# A Helical Minibinder on an LprI-Family Protein

At the heart of this site stands an arginine with an aspartate directly beside it in the chain. A binder that settles here has to satisfy both charges while also covering the greasy patches nearby. The target is a lysozyme inhibitor LprI family protein from the Rhizobium/Agrobacterium group.

Target: MKRALPAAAGFVLLGFSLPTGAAAQQPVFNCDNPEQQQAMNYCAGVAYGRADRELNRVYRQAMAWAREQDADWQDTDEGKVGAVTALKKAQRGWIDYRDGQCDAYGFQARGGSMEPQLVADCMTDLTKKRTEELHALFEDKGR

Starting binder: MKSKEELLKKFDEAYEKYKKQDDDVFYSIKSTFERFKKFEEKGYSPNQGLLEYFFDIFLLDLQE

Structure prediction before any mutation:
């Protein structure tokens, strides 16, 4: 037991072994008025998760639209690049843009515990805007 | 209870299993998970809890 301290430093002195044994439960914070940076980081992550879930729902709808476009034009386009391929390319490029842009934005707090909040806030904003762009591909409203 | 290493392993296994499907969603979720894992490595709390939350969302999206 006395010699086990180094391996147990993080998790350790009670639930011991790997760091994985120490904290099983994700902290639950009230996101109505977070007052600690830990809560602000958590709540920013929650907001991003909700925006991402909505984006993924709308992306599936945009992909269904793209498949219909390809079925409608299958004999006309000798270039062979259809709407499905174009949408996948656009989405993959947008994901890489989102990640790079929000990493750069987070550098405003580099070295501090606020950085995760800034990254998640940026991702939320870009994700909501992307969802609107995808809606515009297949909805007539708001034209 | 999940460690960050266990979460990464589970994401990699899910990615390999489902990469033949619509992998743009998995690509996004995996990239997000790895980026927030970097904050866990820097000791920004509650990054492990946040990673577990993203993992739960990932599983829900796979079931649709």
């Amino acid at each position: 037991m006395k010699r086990a301290l180094p391996a147990a430093a993080g998790f350790v002195l009670l639930g011991f072994s790997l760091p994985t044994g120490a904290a099983a439960q994700q902290p639950v914070f009230n996101c109505d008025n977070p007052e600690q940076q830990q809560a602000m980081n958590y709540c920013a992550g929650v907001a991003y998760g909700r925006a991402d879930r909505e984006l993924n729902r709308v992306y599936r709808q945009a992909m269904a639209w793209a498949r219909e476009q390809d079925a409608d034009w299958q004999d006309t386009d000798e270039g062979k690049v259809g709407a499905v391929t174009a949408l996948k390319k656009a989405q993959r490029g947008w994901i890489d843009y989102r990640d790079g842009q929000c990493d750069a934005y987070g550098f405003q707090a580099r070295g501090g515990s606020m950085e995760p909040q800034l990254v998640a806030d940026c991702m939320t904003d870009l994700t909501k805007k992307r969802t609107e762009e995808l809606h515009a591909l297949f909805e007539d409203k708001g034209r | 209870m999940k460690s960050k290493e266990e979460l990464l392993k589970k994401f990699d296994e899910a990615y390999e299993k489902y990469k033949k499907q619509d992998d743009d969603v998995f690509y996004s979720i995996k990239s997000t998970f790895e980026r927030f894992k970097k904050f866990e490595e820097k000791g920004y709390s509650p990054n492990q809890g946040l990673l577990e939350y993203f993992f739960d969302i990932f599983l829900l999206d796979l079931q649709e």

The arginine is target R98 and its neighbor is D99, with D103 one helical turn further on. In the starting design, helix 2 of the binder lies across this region. Its S28 and T32 hydrogen-bonded to target R98, S31 bonded to D99, and R35 formed salt bridges with D99 and D103 despite sitting close to the like-charged R98. At one end of the helix, D24 met target Y59 and R92. Towards the other, F36 and F39 covered P116, V119, A120 and M123. Helix 3 added L50, Y53 and F54 against target G45, V46 and Y48, and D61 paired with R53.

All structures and outcomes here are computed, not measured: each effect comes from comparing how favorable the modelled interfaces look. Whether any of these designs truly binds is unknown.

## Step 1: S3Q, S28A, L60N

Together, these three mutations were predicted to diminish binding, so the starting design was retained. S28 sat in the middle of helix 2, packed against target I95 and hydrogen-bonded to R98. Alanine is about as small but cannot make that side-chain bond, which may be part of the loss. S3 had no steady contact, and L60 only grazed target R53. The model found no dependable placement for the variant, so its new contacts cannot be read.

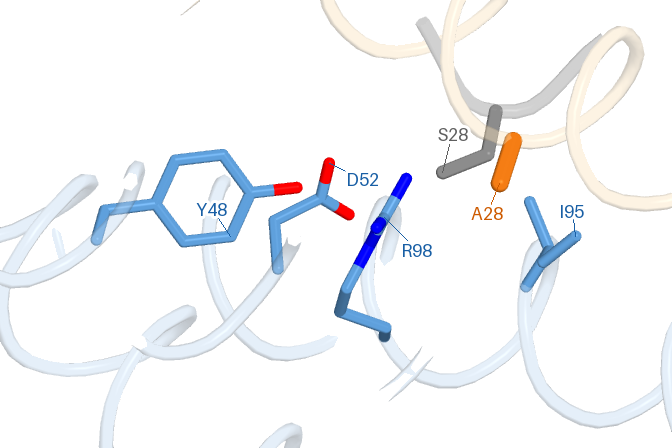
Close-up of S28A, with the old side chain gray, the new one orange and target residues Y48, D52, I95 and R98 blue. The close-ups each come from a single predicted structure, whose polar contacts are dashed; the text goes by what most predictions agree on, which may be fewer bonds.

## Step 2: F39L, L50Q, F54Y

Predicted affinity fell sharply, and the starting design again stood. F39, on helix 2, had covered target E115, P116 and V119. On helix 3, L50 rested on G45 and F54 on Y48. L50Q put a polar side chain in place of a greasy one, a plausible source of trouble, though the three mutations cannot be separated. Here too the variant's position on the target was left unresolved.

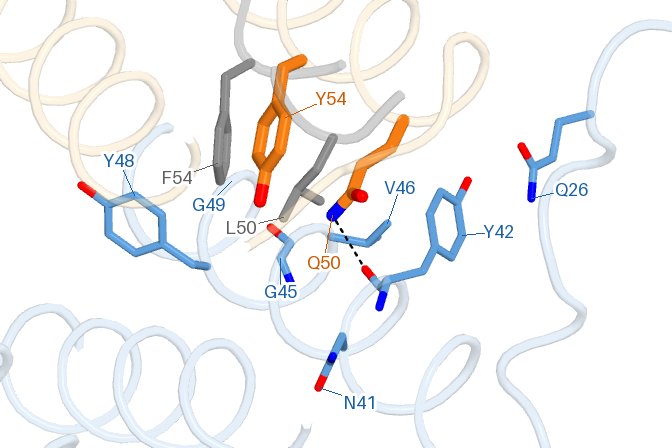
Close-up of L50Q and F54Y near target residues N41, Y42, G45, V46 and Y48.

## Step 3: V25I, Y27R, R35K

With these helix 2 mutations the modelled interaction got stronger, and the variant became the best design so far. I25 reached target Y59 and R60 as well as N56, the only one V25 had touched. Isoleucine's extra bulk may have helped. R27 still lay on target R92, now with like charges close together, and gave up Y27's contact with I95 and hydrogen bond to D96. K35 kept the salt bridge with D103, lost the one with D99, and packed on D99, V119 and M123. The binder also shifted, and the backbone of G43 gained a hydrogen bond to target Q38. No single mutation can claim the gain.

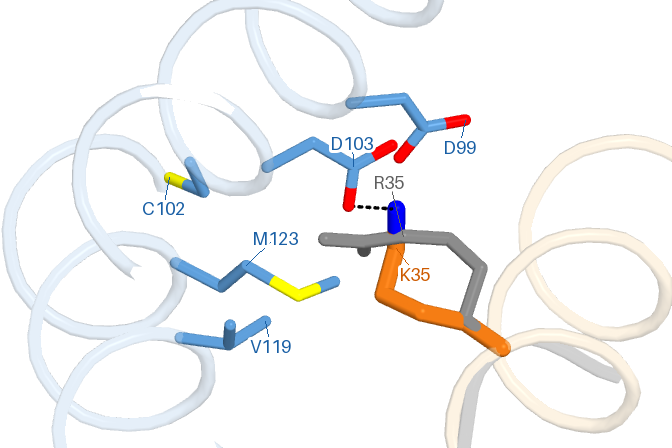
Close-up of R35K beside target residues D99, D103, V119 and M123.

## Step 4: R27K, F39I, G43P

This set was predicted to diminish binding greatly, and the design from step 3 was carried on. R27K kept the positive charge near target R92. F39I replaced the ring over E115, P116 and V119 with a smaller, non-aromatic side chain, which may have cost contact area. G43P altered the loop residue whose backbone had bonded to Q38. With no trustworthy pose for the variant, the contributions stay tangled.

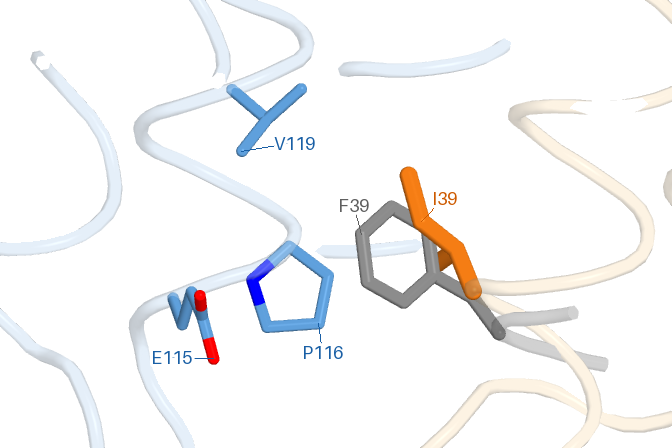
Close-up of F39I against target residues E115, P116 and V119.

## Step 5: D24E, S45P, G49E, I57L

Predicted affinity rose, and this variant became the best design so far. E24 kept the hydrogen bond to target Y59 and the salt bridge with R92, and added packing on K88, Q91 and R92. Glutamate is longer than aspartate, which probably explains the wider reach. In the loop, P45 moved from P116 to Q38, and its backbone bonded to N41. E49 lay on V28 and Y42, where G49 had made only slight contact. L57 packed on G49 instead of R53. The pose shifted, with some losses: F36 left M123, and the backbones of G43 and Y44 lost their bonds to Q38 and N41.

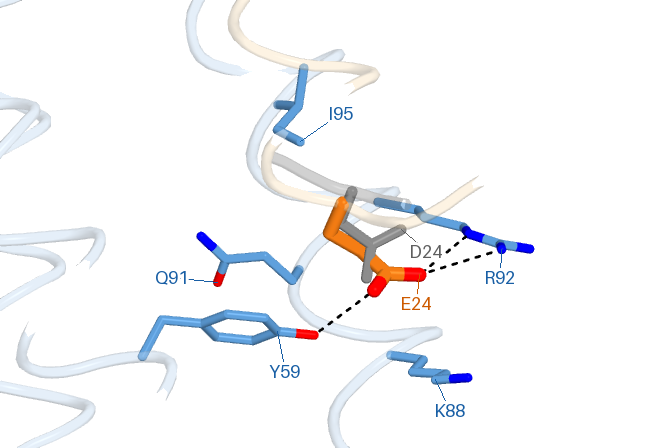
Close-up of D24E among target residues Y59, K88, Q91 and R92.

## Step 6: P45L, E49L, Y53I, D61S

The modelled interaction became much weaker, leaving the step 5 design in place. D61, near the end of the binder, had formed a salt bridge with target R53, a hydrogen bond to N56 and a backbone bond to R60, although D52 lay close by with the same charge. Serine carries no charge, so losing the pairing with R53 is a likely cost. P45, E49 and Y53 had touched Q38, Y42 and V46 respectively, among others. What replaced those contacts is unclear, as the model gave no reliable position.

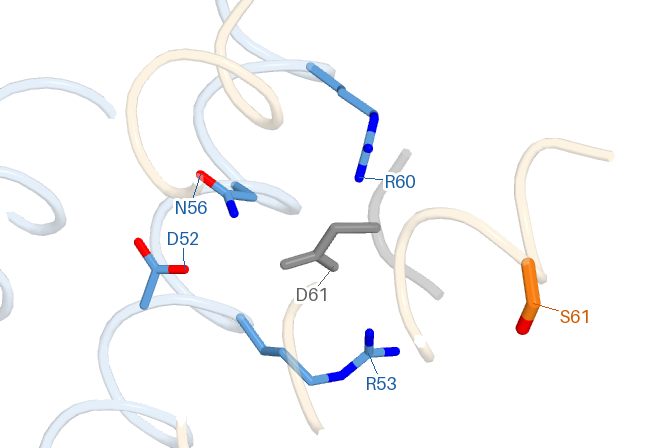
Close-up of D61S near target residues D52, R53, N56 and R60, with the variant laid onto the earlier design's pose.

## Step 7: Y44H, F58Y, L60F

Predicted affinity decreased, and the best design so far did not change. H44 rested on the same target residues as Y44 had: G112, S113 and P116. Position 58 had no steady contact before or after. F60 touched R53 less than L60 did, and the unmutated E64 lost its salt bridge with R53. That lost charge pair may have contributed. F36 gained contact with P116, which evidently did not compensate.

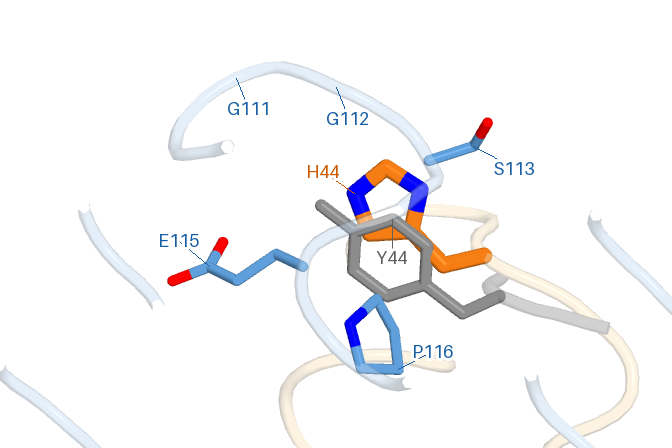
Close-up of Y44H beside target residues G112, S113 and P116.

## Step 8: F39N, P46E, L57F, D61N

These four mutations together were predicted to weaken binding severely, so the step 5 design remained. N39 touched only target P116, having lost E115 and V119. A small polar side chain probably suits this greasy patch poorly. E46 kept Q38 but lost F29, N41 and Y42. N61 held only the backbone bond to R60, without the salt bridge to R53. F57 gained contact with R53, and K42 gained a salt bridge with E115, yet the overall prediction was still much poorer.

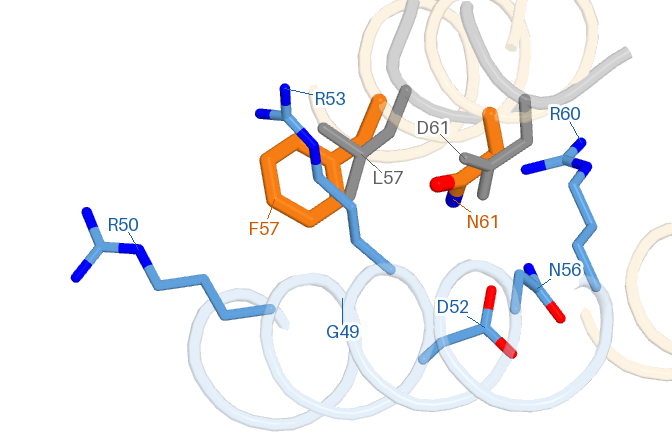
Close-up of D61N and L57F near target residues G49, D52, R53, N56 and R60.

## Step 9: P45E, P46L, L50I

Predicted affinity dropped steeply, and the variant was not carried forward. E45 barely met target Q38 and lost the backbone bond to N41. L46 lost all the steady contacts P46 had made with F29, Q38, N41 and Y42. On helix 3, I50 still packed on Y42 but no longer on G45. Isoleucine is as greasy as leucine but differently shaped, which may matter in this spot. Nothing here isolates one mutation from the others.

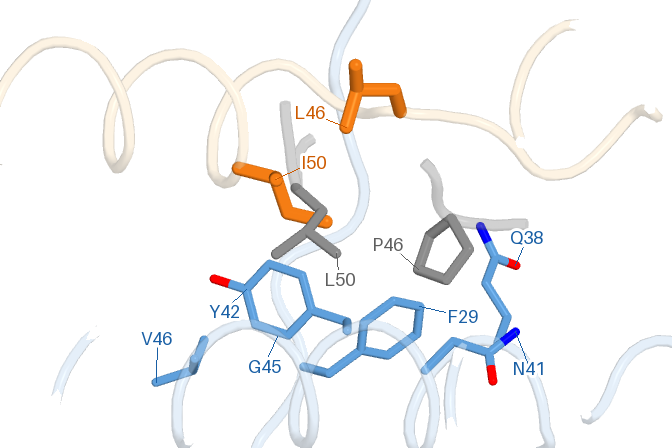
Close-up of L50I and P46L near target residues F29, Q38, N41, Y42 and G45.

## Step 10: F39L, P45T, L57Y

The variant was predicted to bind far less well, and the step 5 design stayed on. The contacts do not account for such a large drop. L39 touched the same E115, P116 and V119 as F39, and Y57 even added R53 to G49. T45 kept the backbone bond to target N41 but lost its packing on Q38. One possibility is that the lost aromatic ring at position 39 matters more than a list of neighbors shows.

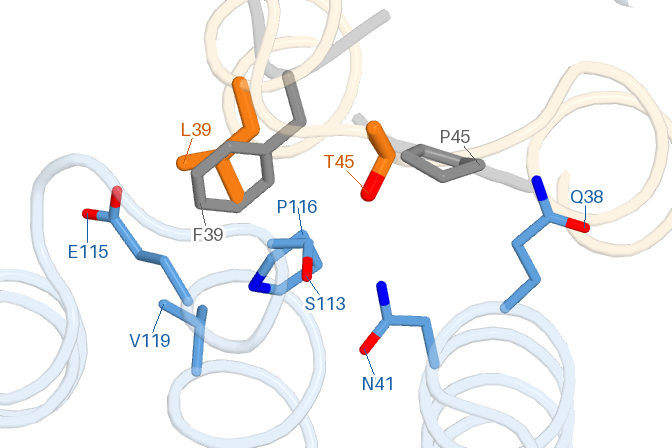
Close-up of F39L and P45T around target residues Q38, N41, E115, P116 and V119.

## Step 11: P46I, E49P, D61A

Predicted affinity went down, and the best design so far was unchanged. A61 only brushed target R60, so the salt bridge with R53 and the bonds to N56 and R60 were gone. An uncharged side chain cannot replace that pairing, a probable part of the loss. I46 lost P46's contacts, and P49 kept Y42 but not V28. The pose also shifted, with Y53 moving from V46 to G49 and D52.

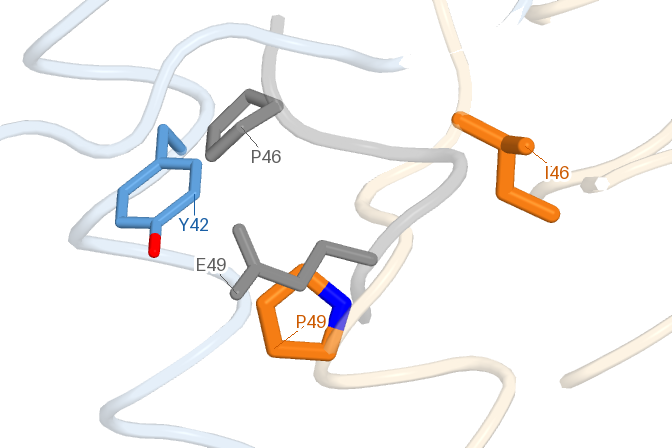
Close-up of E49P and P46I near target residue Y42, with the old binder laid onto the new pose.

## Step 12: E24Y, R27K, F39Q, E64M

Binding was predicted to suffer heavily, and the step 5 design was kept. Y24 gained target I95 and a hydrogen bond to N56, but lost the salt bridge with R92. Without glutamate's negative charge, R92 was probably less well satisfied. K27 gained a salt bridge with D96, Q39 held only P116, and M64 gave up E64's salt bridge with R53. K42 paired with E115 in the shifted pose, but the prediction remained much worse.

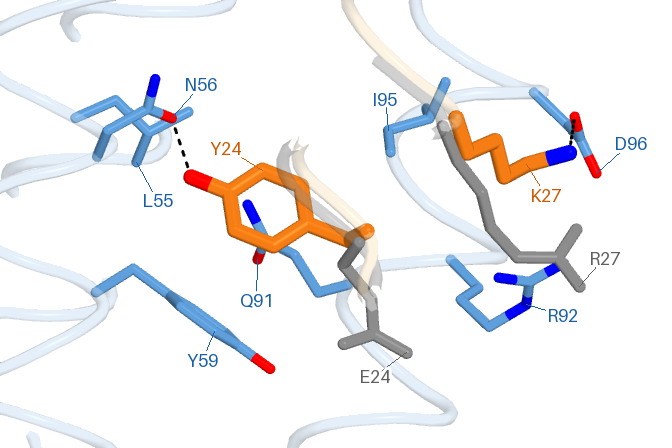
Close-up of E24Y and R27K among target residues N56, Y59, Q91, R92, I95 and D96.

## Step 13: D22Q, K35T, F36Y

The modelled interaction weakened greatly, and the same best design was retained. All three positions had faced the target: D22 through a salt bridge with R92, K35 through a salt bridge with D103 and a bond to the backbone of D99, and F36 through packing on A120. K35T removed a positive charge from beside two acids, a likely penalty. The model could not settle where the variant sits, so its replacement contacts are unknown.

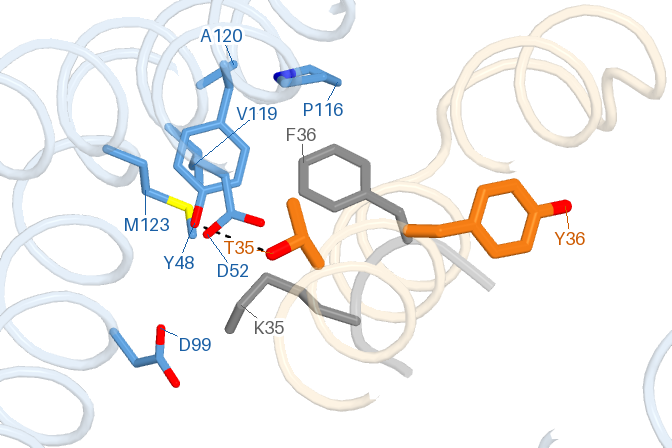
Close-up of K35T and F36Y near target residues D99, V119, A120 and M123.

## Step 14: E24A, I25R, K35D, F54M

Predicted affinity collapsed, and the variant was set aside. E24A removed the partner of target R92, and I25R put a charge where isoleucine had packed on N56, Y59 and R60. F54M replaced a ring that had covered G45 and Y48. K35D placed a negative charge in the neighborhood of D99 and D103, where repulsion would be expected. No firm pose emerged to show how these changes combined.

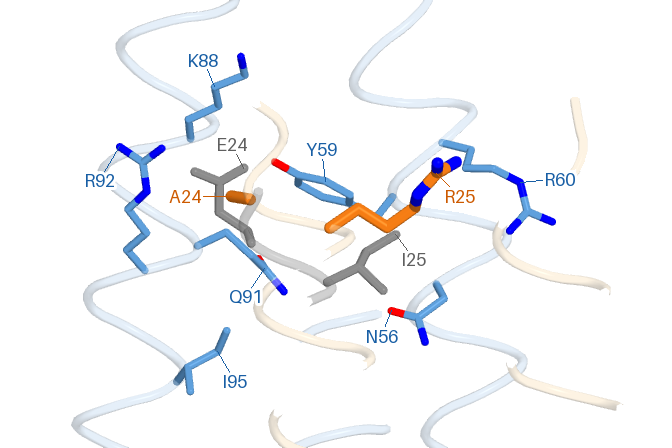
Close-up of E24A and I25R around target residues N56, Y59, R60, K88, Q91 and R92.

## Step 15: Y53F, L60G, E64D

This trio was predicted to reduce binding, and the step 5 design held its place. F53 packed on target V46 just as Y53 had. G60 lost L60's contact with R53, as expected of a residue with no side chain to offer, and this may have contributed. D64 exchanged the salt bridge with R53 for one with R60. The pose moved as well, so the cause is not settled.

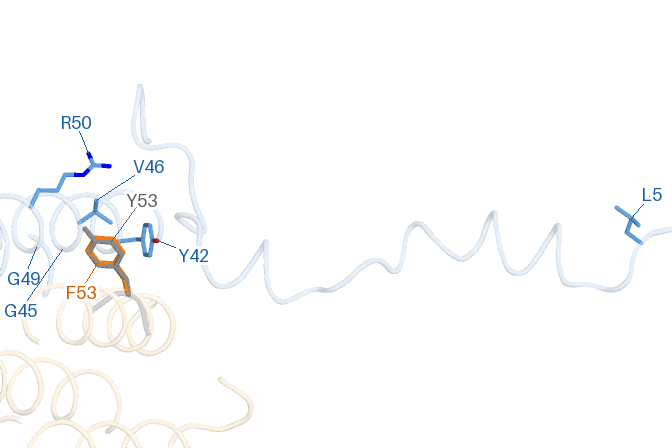
Close-up of Y53F beside target residues Y42, G45, V46 and G49.

## Step 16: F39A, Y44R, L50P, F58W

Predicted affinity fell by a large margin, and nothing was carried forward. F39A cut the ring over target E115, P116 and V119 down to a very small side chain, probably leaving that patch poorly covered. Y44 had rested on G112, S113 and P116, and L50 on Y42 and G45, while F58 had no steady contact to lose. The model offered no convincing arrangement for the variant.

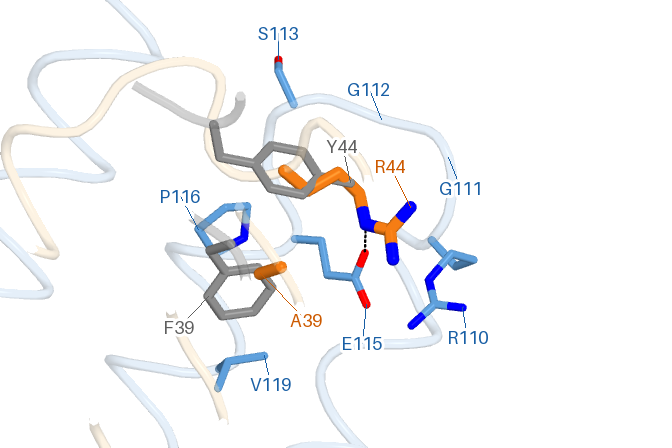
Close-up of Y44R and F39A near target residues R110, G112, S113, E115, P116 and V119.

## Step 17: R27M, S28N, Y53H

A severe loss of binding was predicted, and the step 5 design still led. R27 had lain on target R92, S28 had packed on I95 and bonded to R98, and Y53 had packed on V46. Asparagine is polar like serine but bulkier, and may fit less easily against I95. The variant's pose was too uncertain to test that idea or to divide the loss among the three.

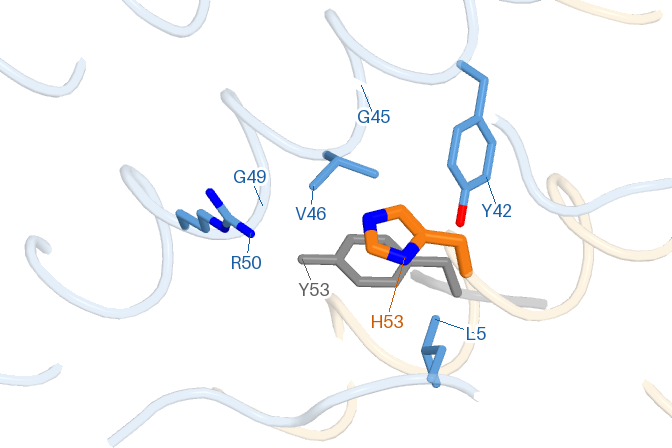
Close-up of Y53H near target residues Y42, G45 and V46, with the variant laid onto the earlier design's pose.

## Step 18: I29R, Y44Q, Y53I

Predicted affinity increased, and this variant became the best design so far. R29 formed a salt bridge with target D52 where I29 had no steady contact, and the new pairing of opposite charges is a reasonable source of benefit. Q44 left S113 and P116, packed on G111, and hydrogen-bonded to E115 and to the backbone of G112. I53 touched Y42 and G45 as well as V46. The pose shifted, and F36 gained P116 and V119. Y53I had also been part of the losing set in step 6, so its effect may depend on its companions.

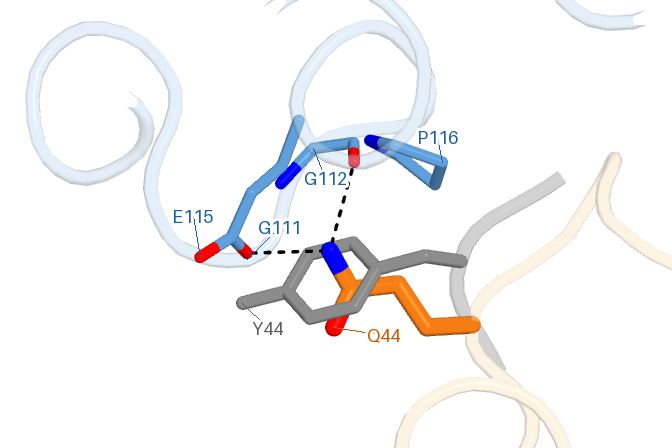
Close-up of Y44Q near target residues G111, G112, E115 and P116, with the old binder laid onto the new pose.

## Step 19: K10E, R27Y, P46G, E49K

Predicted affinity was essentially unchanged, so the step 18 design was retained. Position 10 had no steady contact either way. Y27 packed on target R92 and I95 and bonded to D96. G46 barely touched Q38, losing P46's packing on Q37 and its backbone bond to N41, while N47 gained a bond to N41. K49 kept Y42 but swapped F29 for Q26 and lost the hydrogen bond to Q38. Gains and losses may roughly cancel.

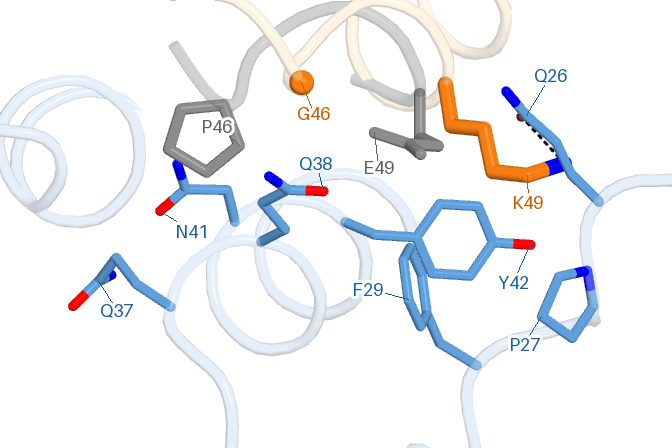
Close-up of E49K and P46G around target residues Q26, F29, Q37, Q38, N41 and Y42.

## The final design

The best design overall was the one from step 18. Its predicted affinity is far higher than that of the starting design, and the model is confident of its interface.

Final binder: MKSKEELLKKFDEAYEKYKKQDDEIFRSRKSTFEKFKKFEEKGQPPNQELLEIFFDLFLLDLQE

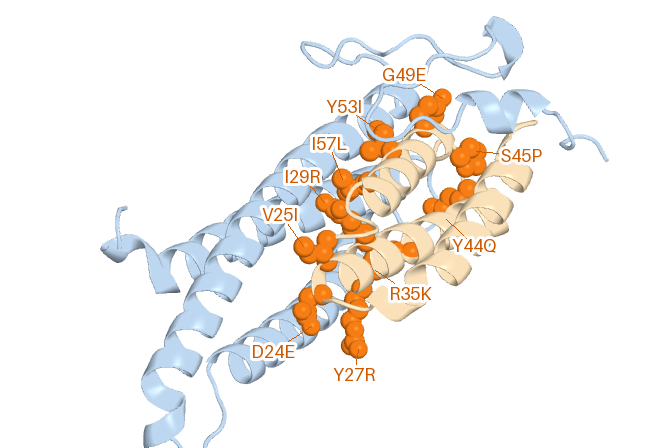
The whole final complex, with the target pale blue, the binder pale orange and the side chains that differ from the start shown as orange spheres.

## What this target wants from a binder

The predictions favor a helix that matches charge at several points and covers grease between them. Most mutations were tried in groups, so these lessons describe patterns, not proven single effects.

Near target R92 and Y59, position 24 favors an acid, with glutamate reaching further than aspartate. Tyrosine and alanine there appeared only in sets with large losses. Position 25 favors a greasy side chain such as isoleucine. At 28, serine suits the space between I95 and R98, and both alanine and asparagine came with losses. Position 35 wants a positive charge facing D99 and D103, and an acid there is best avoided. Arginine at 29 can pair with D52.

Phenylalanine at 36 and 39 covers the patch around P116, V119, A120 and M123. Every replacement tried at 39, whether greasy or polar, belonged to a set with a large loss. On helix 3, the predictions favor leucine at 50 and 57 and phenylalanine at 54. Position 53 is less clear, since isoleucine appeared in both a losing and a winning set.

In the loop, proline at 45 and glutamine at 44 belong to the best design, while histidine and arginine at 44 accompanied losses. An acid at 61 is favored near R53 and R60, and its neutral replacements all came with losses. Positions 27, 46 and 49 look more forgiving: tyrosine, glycine and lysine there, introduced together, left the prediction about level. That tolerance has limits, because lysine or methionine at 27, and leucine at 46 or 49, appeared only in losing sets.